Researcher: The target is a Primase C-terminal 2 domain-containing protein from Alphaproteobacteria, possibly just one domain of it. The site is mostly helical, with exposed tryptophans flanked by lysines.

Target sequence: MTKPLQALWWLKKGGFRVGPEWDQAHNICQTMEGVKAFDWVHALAHWIEADFGNADYWYRQAGERRTKPSVAEEWAHMVDVLGNKP

Starting minibinder: MSEEEILERVSDEALVRALRLLMAAEARIRATSESPEERDRQYDEAMERFRRELKEAVEAQQQ

In silico complex, binder last:
């Protein structure tokens, strides 16, 4: 069972806006801080709320860089990468 | 069954498939919608349909 994919679903359902769905995704990410996939999605959650300081922190923890110009494109990138992992 | 519970129980493969289908549906809706209101309604319908499909998949797995 892959919790980071669940977090991505919540962020999409919330329309990439802060709200109850965002809270669900953020809570999931907080359950496994230090795990690359969780930290990567955590960075996106902070990007959504425009907290770029925290977003940058969690990108660094995940060993990832922001490579897409929008939240929606980064979300799709995460789904592709995380959905292809064994 | 709550959405949290559905997502907890659904297989990774089913979740990935649903997410990818949702992305494809969103792209199609954005390309073809005549108005912002119609686009928003179609997105809401697509999300609810995929939520229901995931719930049904979990229930089938539990049977």
């Amino acid at each position: 069972m892959t919790k980071p994919l669940q977090a991505l679903w919540w962020l999409k359902k919330g329309g990439f806006r802060v709200g109850p769905e965002w809270d669900q995704a953020h809570n999931i990410c907080q359950t496994m801080e230090g795990v690359k996939a969780f930290d990567w999605v955590h960075a996106l959650a902070h990007w959504i709320e425009a907290d770029f300081g925290n977003a940058d922190y969690w990108y660094r923890q995940a060993g990832e860089r922001r490579t897409k110009p929008s939240v929606a494109e980064e979300w799709a990138h995460m789904v592709d990468v995380l959905g292809n992992k064994p | 069954m709550s959405e949290e519970e559905i997502l907890e129980r659904v297989s990774d493969e089913a979740l990935v498939r649903a997410l990818r289908l949702l992305m494809a549906a969103e792209a199609r809706i954005r390309a073809t919608s005549e108005s912002p209101e119609e686009r928003d309604r179609q997105y809401d319908e697509a999300m609810e349909r995929f939520r229901r499909e995931l719930k049904e998949a979990v229930e089938a797995q539990q049977q």

Modeller: Every structure and outcome here is a computer prediction, with no lab measurement behind it. The binder's three helices gather around target W9, and each round is compared with the parent, the best design so far.

Researcher: The first round is L7Q/L54Y. Binder L7 packs on target Q6, W9 and W10, with a backbone hydrogen bond to Q6, while L54 grazes W9. Is this a downgrade?

Modeller: Yes, a large predicted downgrade, with no reliable pose. Polar glutamine probably covers the tryptophans poorly, though the tyrosine could also be responsible.

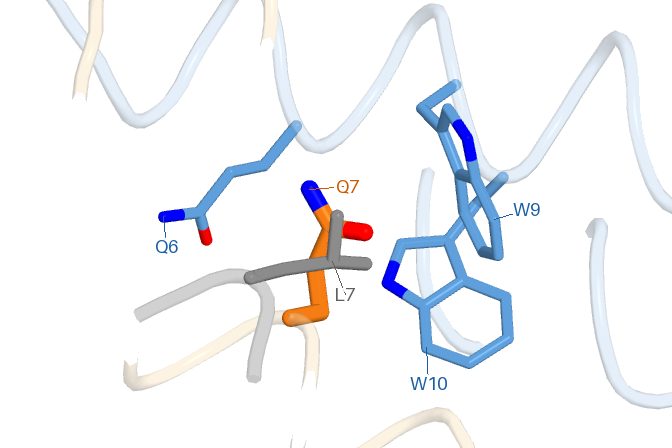
L7Q beside target Q6, W9 and W10, with the old side chain gray, the new one orange and target residues blue. Here and below, any dashes link polar atoms that lie close in one sampled model; the description keeps to bonds found in a majority of the models.

Researcher: Binder E26 forms a salt bridge with target K12. What is the effect of E26Y?

Modeller: Negative, and strongly so in the prediction. No convincing complex forms, perhaps because the ring is too bulky here.

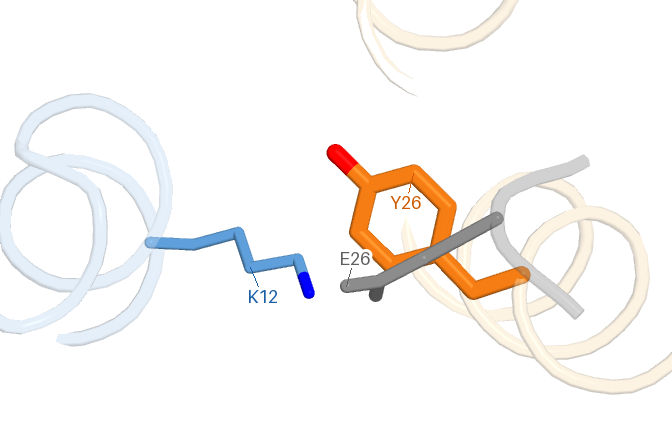
E26Y beside target K12.

Researcher: Does L7F/E8R make the binder stick better? L7 lies on the target's tryptophans, and E8 pairs with target K3.

Modeller: No, predicted binding is far worse, and the placement becomes uncertain. Arginine may repel K3, and phenylalanine may overfill the leucine's space.

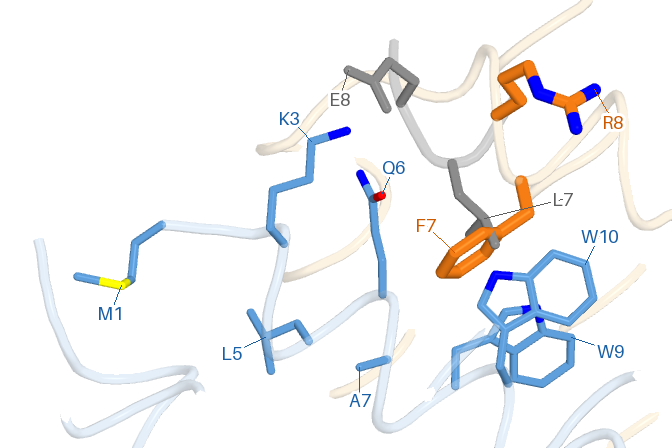
L7F/E8R near target K3, Q6, W9 and W10.

Researcher: What would you expect from E26S, at the position that bridges to target K12?

Modeller: Expect stronger binding, probably. Serine hydrogen-bonds to K12, so a charge is not essential here. Given the tyrosine result, a small polar side chain seems to fit best. This becomes the parent.

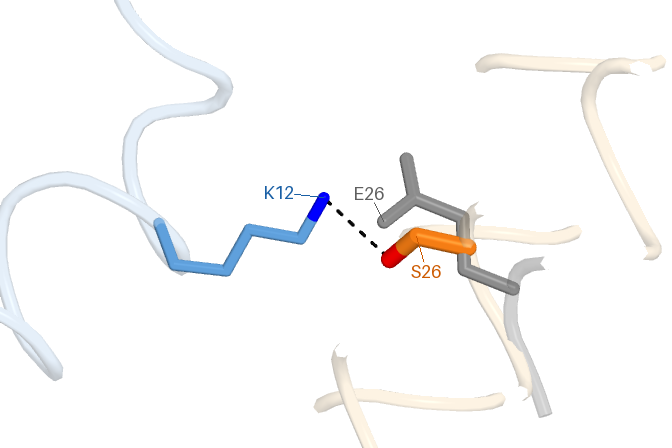
E26S beside target K12.

Researcher: Binder E3 touches target W9 and W10 and forms a salt bridge with K13. L19 packs on target L5, W9, W75 and V79. Is E3P/L19A a step down?

Modeller: Yes, a steep one by prediction, leaving no dependable pose. Proline cannot make the salt bridge, and alanine probably leaves a hollow in the hydrophobic patch.

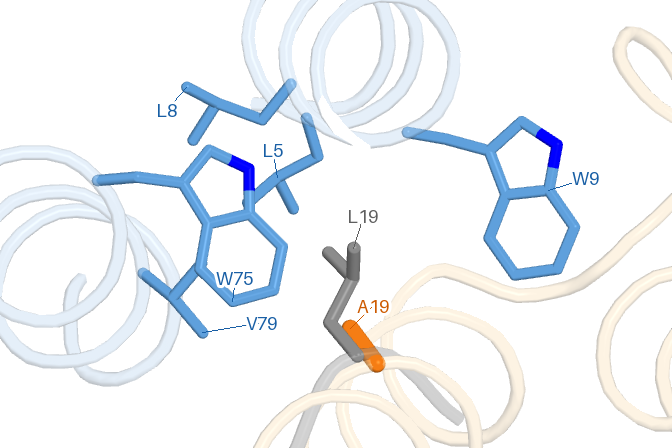
L19A, laid onto the parent's pose, near target L5, W9, W75 and V79.

Researcher: Binder E4 rests on target W10 and hydrogen-bonds to Q24, while L15 packs on target L5 and Q6. Your verdict on E4N/L15W?

Modeller: Strongly negative in the model, which cannot settle on a complex. Tryptophan may be too large for the spot, or asparagine too short to reach Q24.

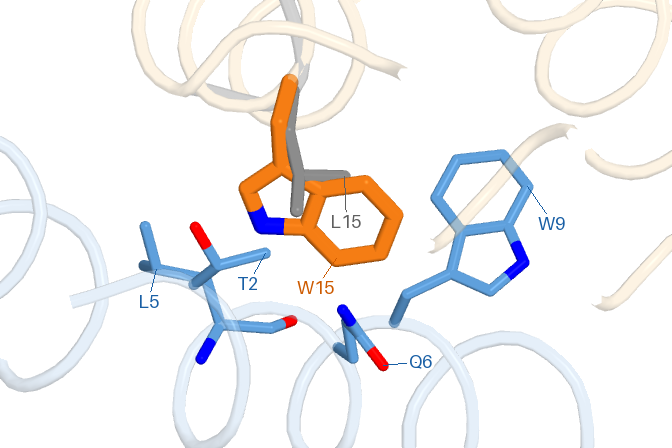
L15W, laid onto the parent's pose, near target T2, L5, Q6 and W9.

Researcher: Does L19F, in the patch around target W75 and V79, improve binding?

Modeller: No, predicted binding falls sharply, with no trustworthy pose. Phenylalanine is hydrophobic too, so this lone mutation suggests that size and shape matter.

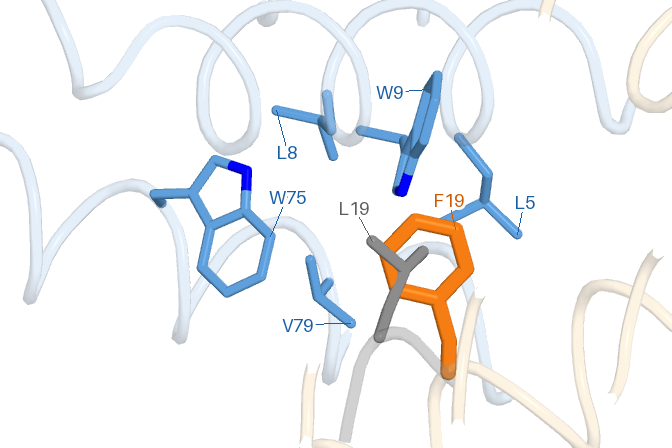
L19F near target L5, L8, W9, W75 and V79.

Researcher: What should I expect from E4K/R51H? E4 meets target W10 and Q24, and binder R51 brushes W9.

Modeller: Likely weaker binding. K4 only skims W10 and Q24, H51 makes no lasting contact, and binder E8 loses its bridge to target K3. Added positive charge may sit badly against this lysine-rich face.

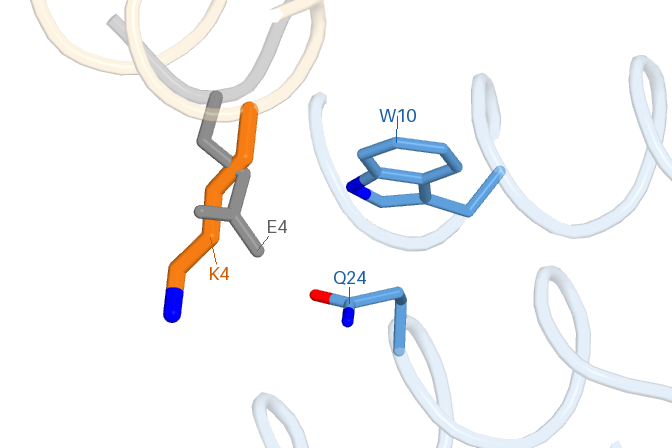
E4K beside target W10 and Q24.

Researcher: Is E4M/Y43R a downgrade? It replaces the partner of target Q24 and a binder tyrosine with no steady target contact.

Modeller: Yes, a large computed downgrade, without a credible pose. Methionine cannot reproduce the glutamate's hydrogen bond, and arginine may repel target K12.

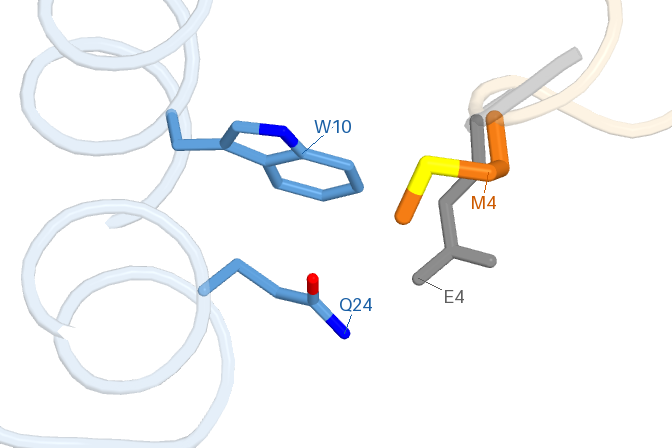
E4M beside target W10 and Q24.

Researcher: Binder L22 packs on target W9 and K12, and R30 puts a like charge near K12. What does L22M/R30N do?

Modeller: Neutral, as predicted. Methionine keeps both contacts, N30 stays clear of the target, and binder Y43 gains a hydrogen bond to the K12 backbone. The contacts don't explain why losing the repulsion brings no gain. The parent stays.

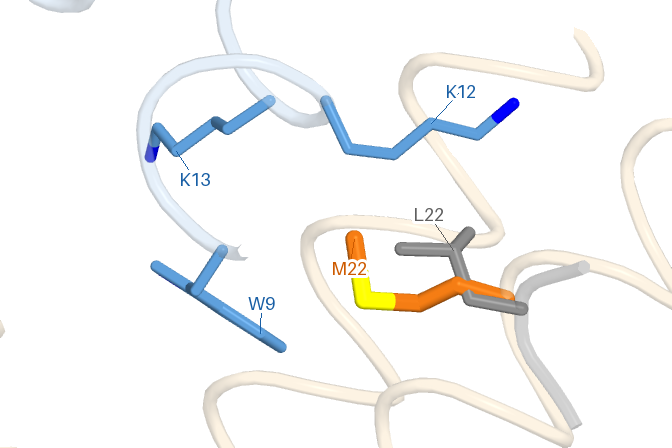
L22M near target W9, K12 and K13.

Researcher: L15 sits on target L5 and Q6, and binder M23 on target W75, A76 and V79. Does L15W/M23L bind better?

Modeller: No, it is predicted to bind far worse, and its position is unresolved. Both variants with L15W fare badly, which casts suspicion on the tryptophan without clearing M23L.

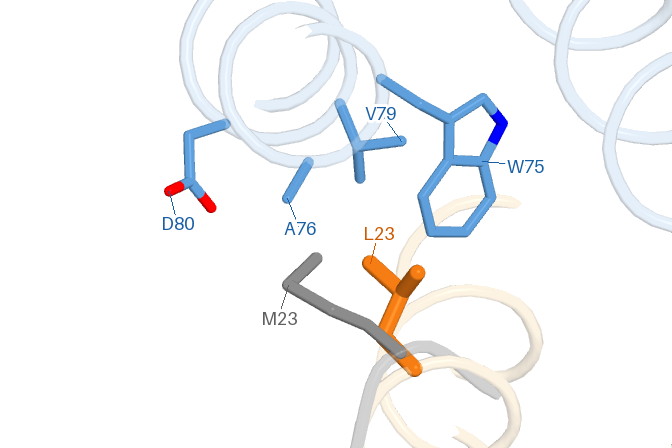
M23L, laid onto the parent's pose, near target W75, A76, V79 and D80.

Researcher: What would L15H alone do at that contact with target L5 and Q6?

Modeller: Expect much weaker binding, as no reliable complex emerges. Together with the tryptophan variants, this suggests that the spot prefers a compact aliphatic side chain to a ring.

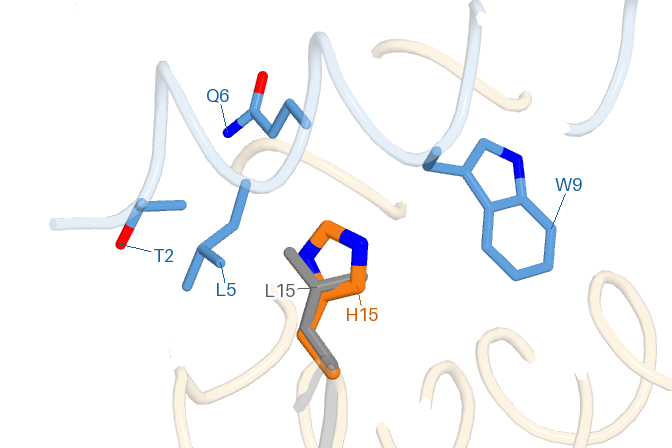
L15H, laid onto the parent's pose, near target T2, L5, Q6 and W9.

Researcher: L19S/D40L changes the leucine in the target's hydrophobic patch and an aspartate with no steady contact. Is it a step down?

Modeller: Yes, a big predicted drop, with no settled pose. D40L may contribute, but alanine, phenylalanine and serine variants at 19 all suffer, pointing to a close fit for leucine.

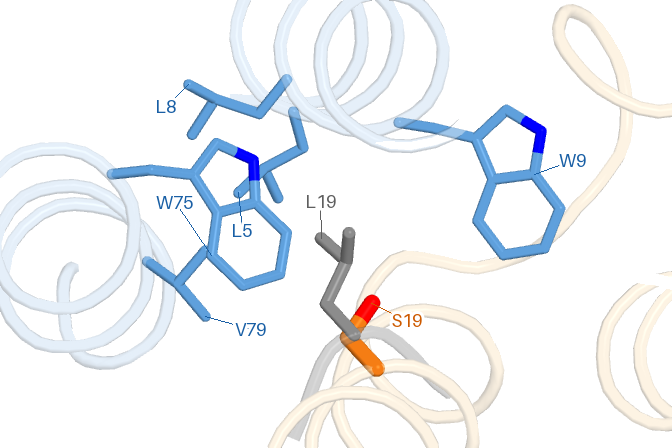
L19S, laid onto the parent's pose, near target L5, L8, W9, W75 and V79.

Researcher: E8 bridges to target K3, and Y43 has no lasting contact in the parent. What is the effect of E8D/Y43E?

Modeller: Strongly positive, by prediction. D8 keeps the bridge and adds a hydrogen bond to target Q6, while E43 forms a salt bridge with target K12. Binder L22 gains target W75 and binder R51 packs on W9, although L19 slips off W75 and V79, and binder D12 loses its hydrogen bond to target T2. Both acids plausibly help, but neither is tested alone. This is the new parent.

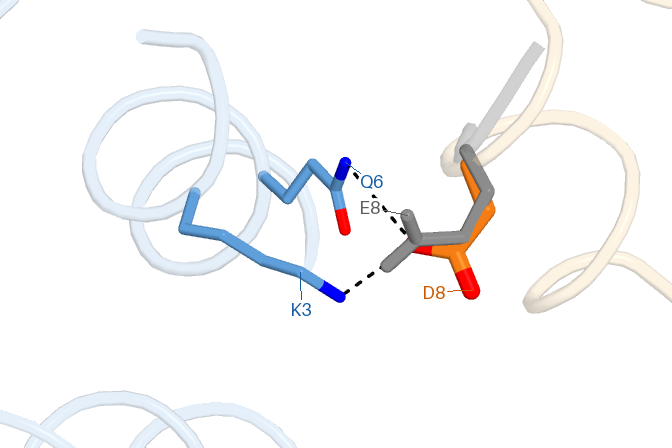
E8D beside target K3 and Q6.

Researcher: Binder D12 packs on target T2, and R30 touches target A72 while close to K12. Does D12E/R30A tighten binding?

Modeller: Yes, predicted binding improves. The longer E12 hydrogen-bonds to the backbone of target M1 and packs on T2 and L5, while A30 makes no steady contact. L19 regains target V79, and L22 loses W75. Extra reach may matter more than relieved repulsion, since the earlier variant without R30 is neutral, but that is uncertain. Both mutations carry forward.

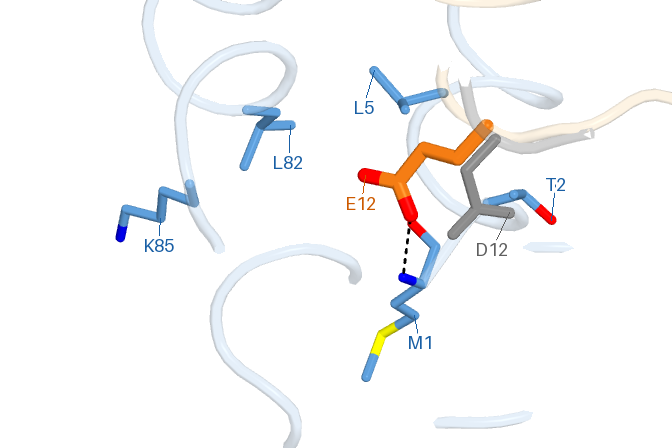
D12E near target M1, T2, L5, L82 and K85.

Researcher: What would you expect from L7D/E43Q? L7 covers target Q6, W9 and W10, and E43 pairs with target K12.

Modeller: Much weaker binding, most likely. Neither new residue keeps a steady contact. Binder E3 loses target W9, W10 and K13, while binder E5 and I6 move onto the tryptophans. Helix 1 seems to shift, perhaps to keep aspartate off the rings, and glutamine lacks the charge for a salt bridge.

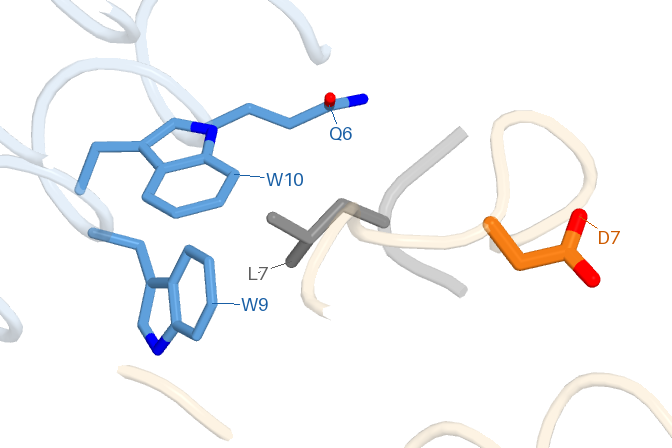
L7D near target Q6, W9 and W10.

Researcher: Which design is best overall?

Modeller: The one carrying E8D/D12E/E26S/R30A/Y43E, which has a confidently modelled interface and is predicted to bind far better than the start.

Final sequence: MSEEEILDRVSEEALVRALRLLMAASARIAATSESPEERDRQEDEAMERFRRELKEAVEAQQQ

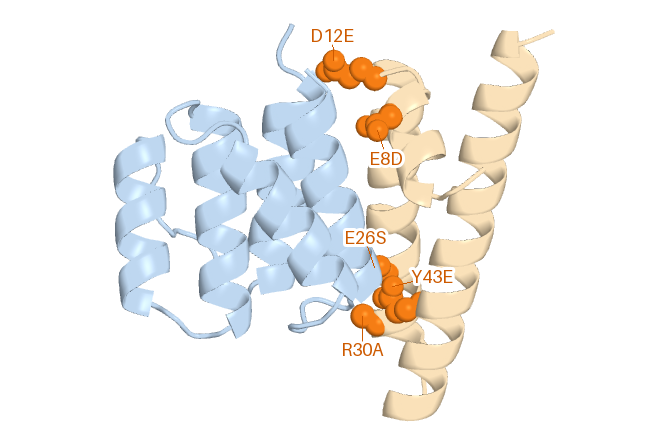
The final complex, with the target pale blue, the binder pale orange and side chains that differ from the start as orange spheres.

Researcher: What does this target want from a binder?

Modeller: The predictions favor leucines at binder positions 7, 15 and 19, covering the surface around target L5, W9, W10 and V79. Binder L22, M47, F50, R51 and L54 also surround W9, and M23 covers target W75.

At the rim, they favor acids facing the target's lysines: binder E3 with K13, D8 with K3, and E43 with K12. Binder S26 offers K12 a small polar partner, E12 reaches the target's N-terminus, and R20 pairs with target D80. Keeping binder E4 looks prudent, though it never changes alone.

The predictions argue against rings, small residues or polar groups in place of the three leucines, bulk at 26, and new positive charge near the target's lysines.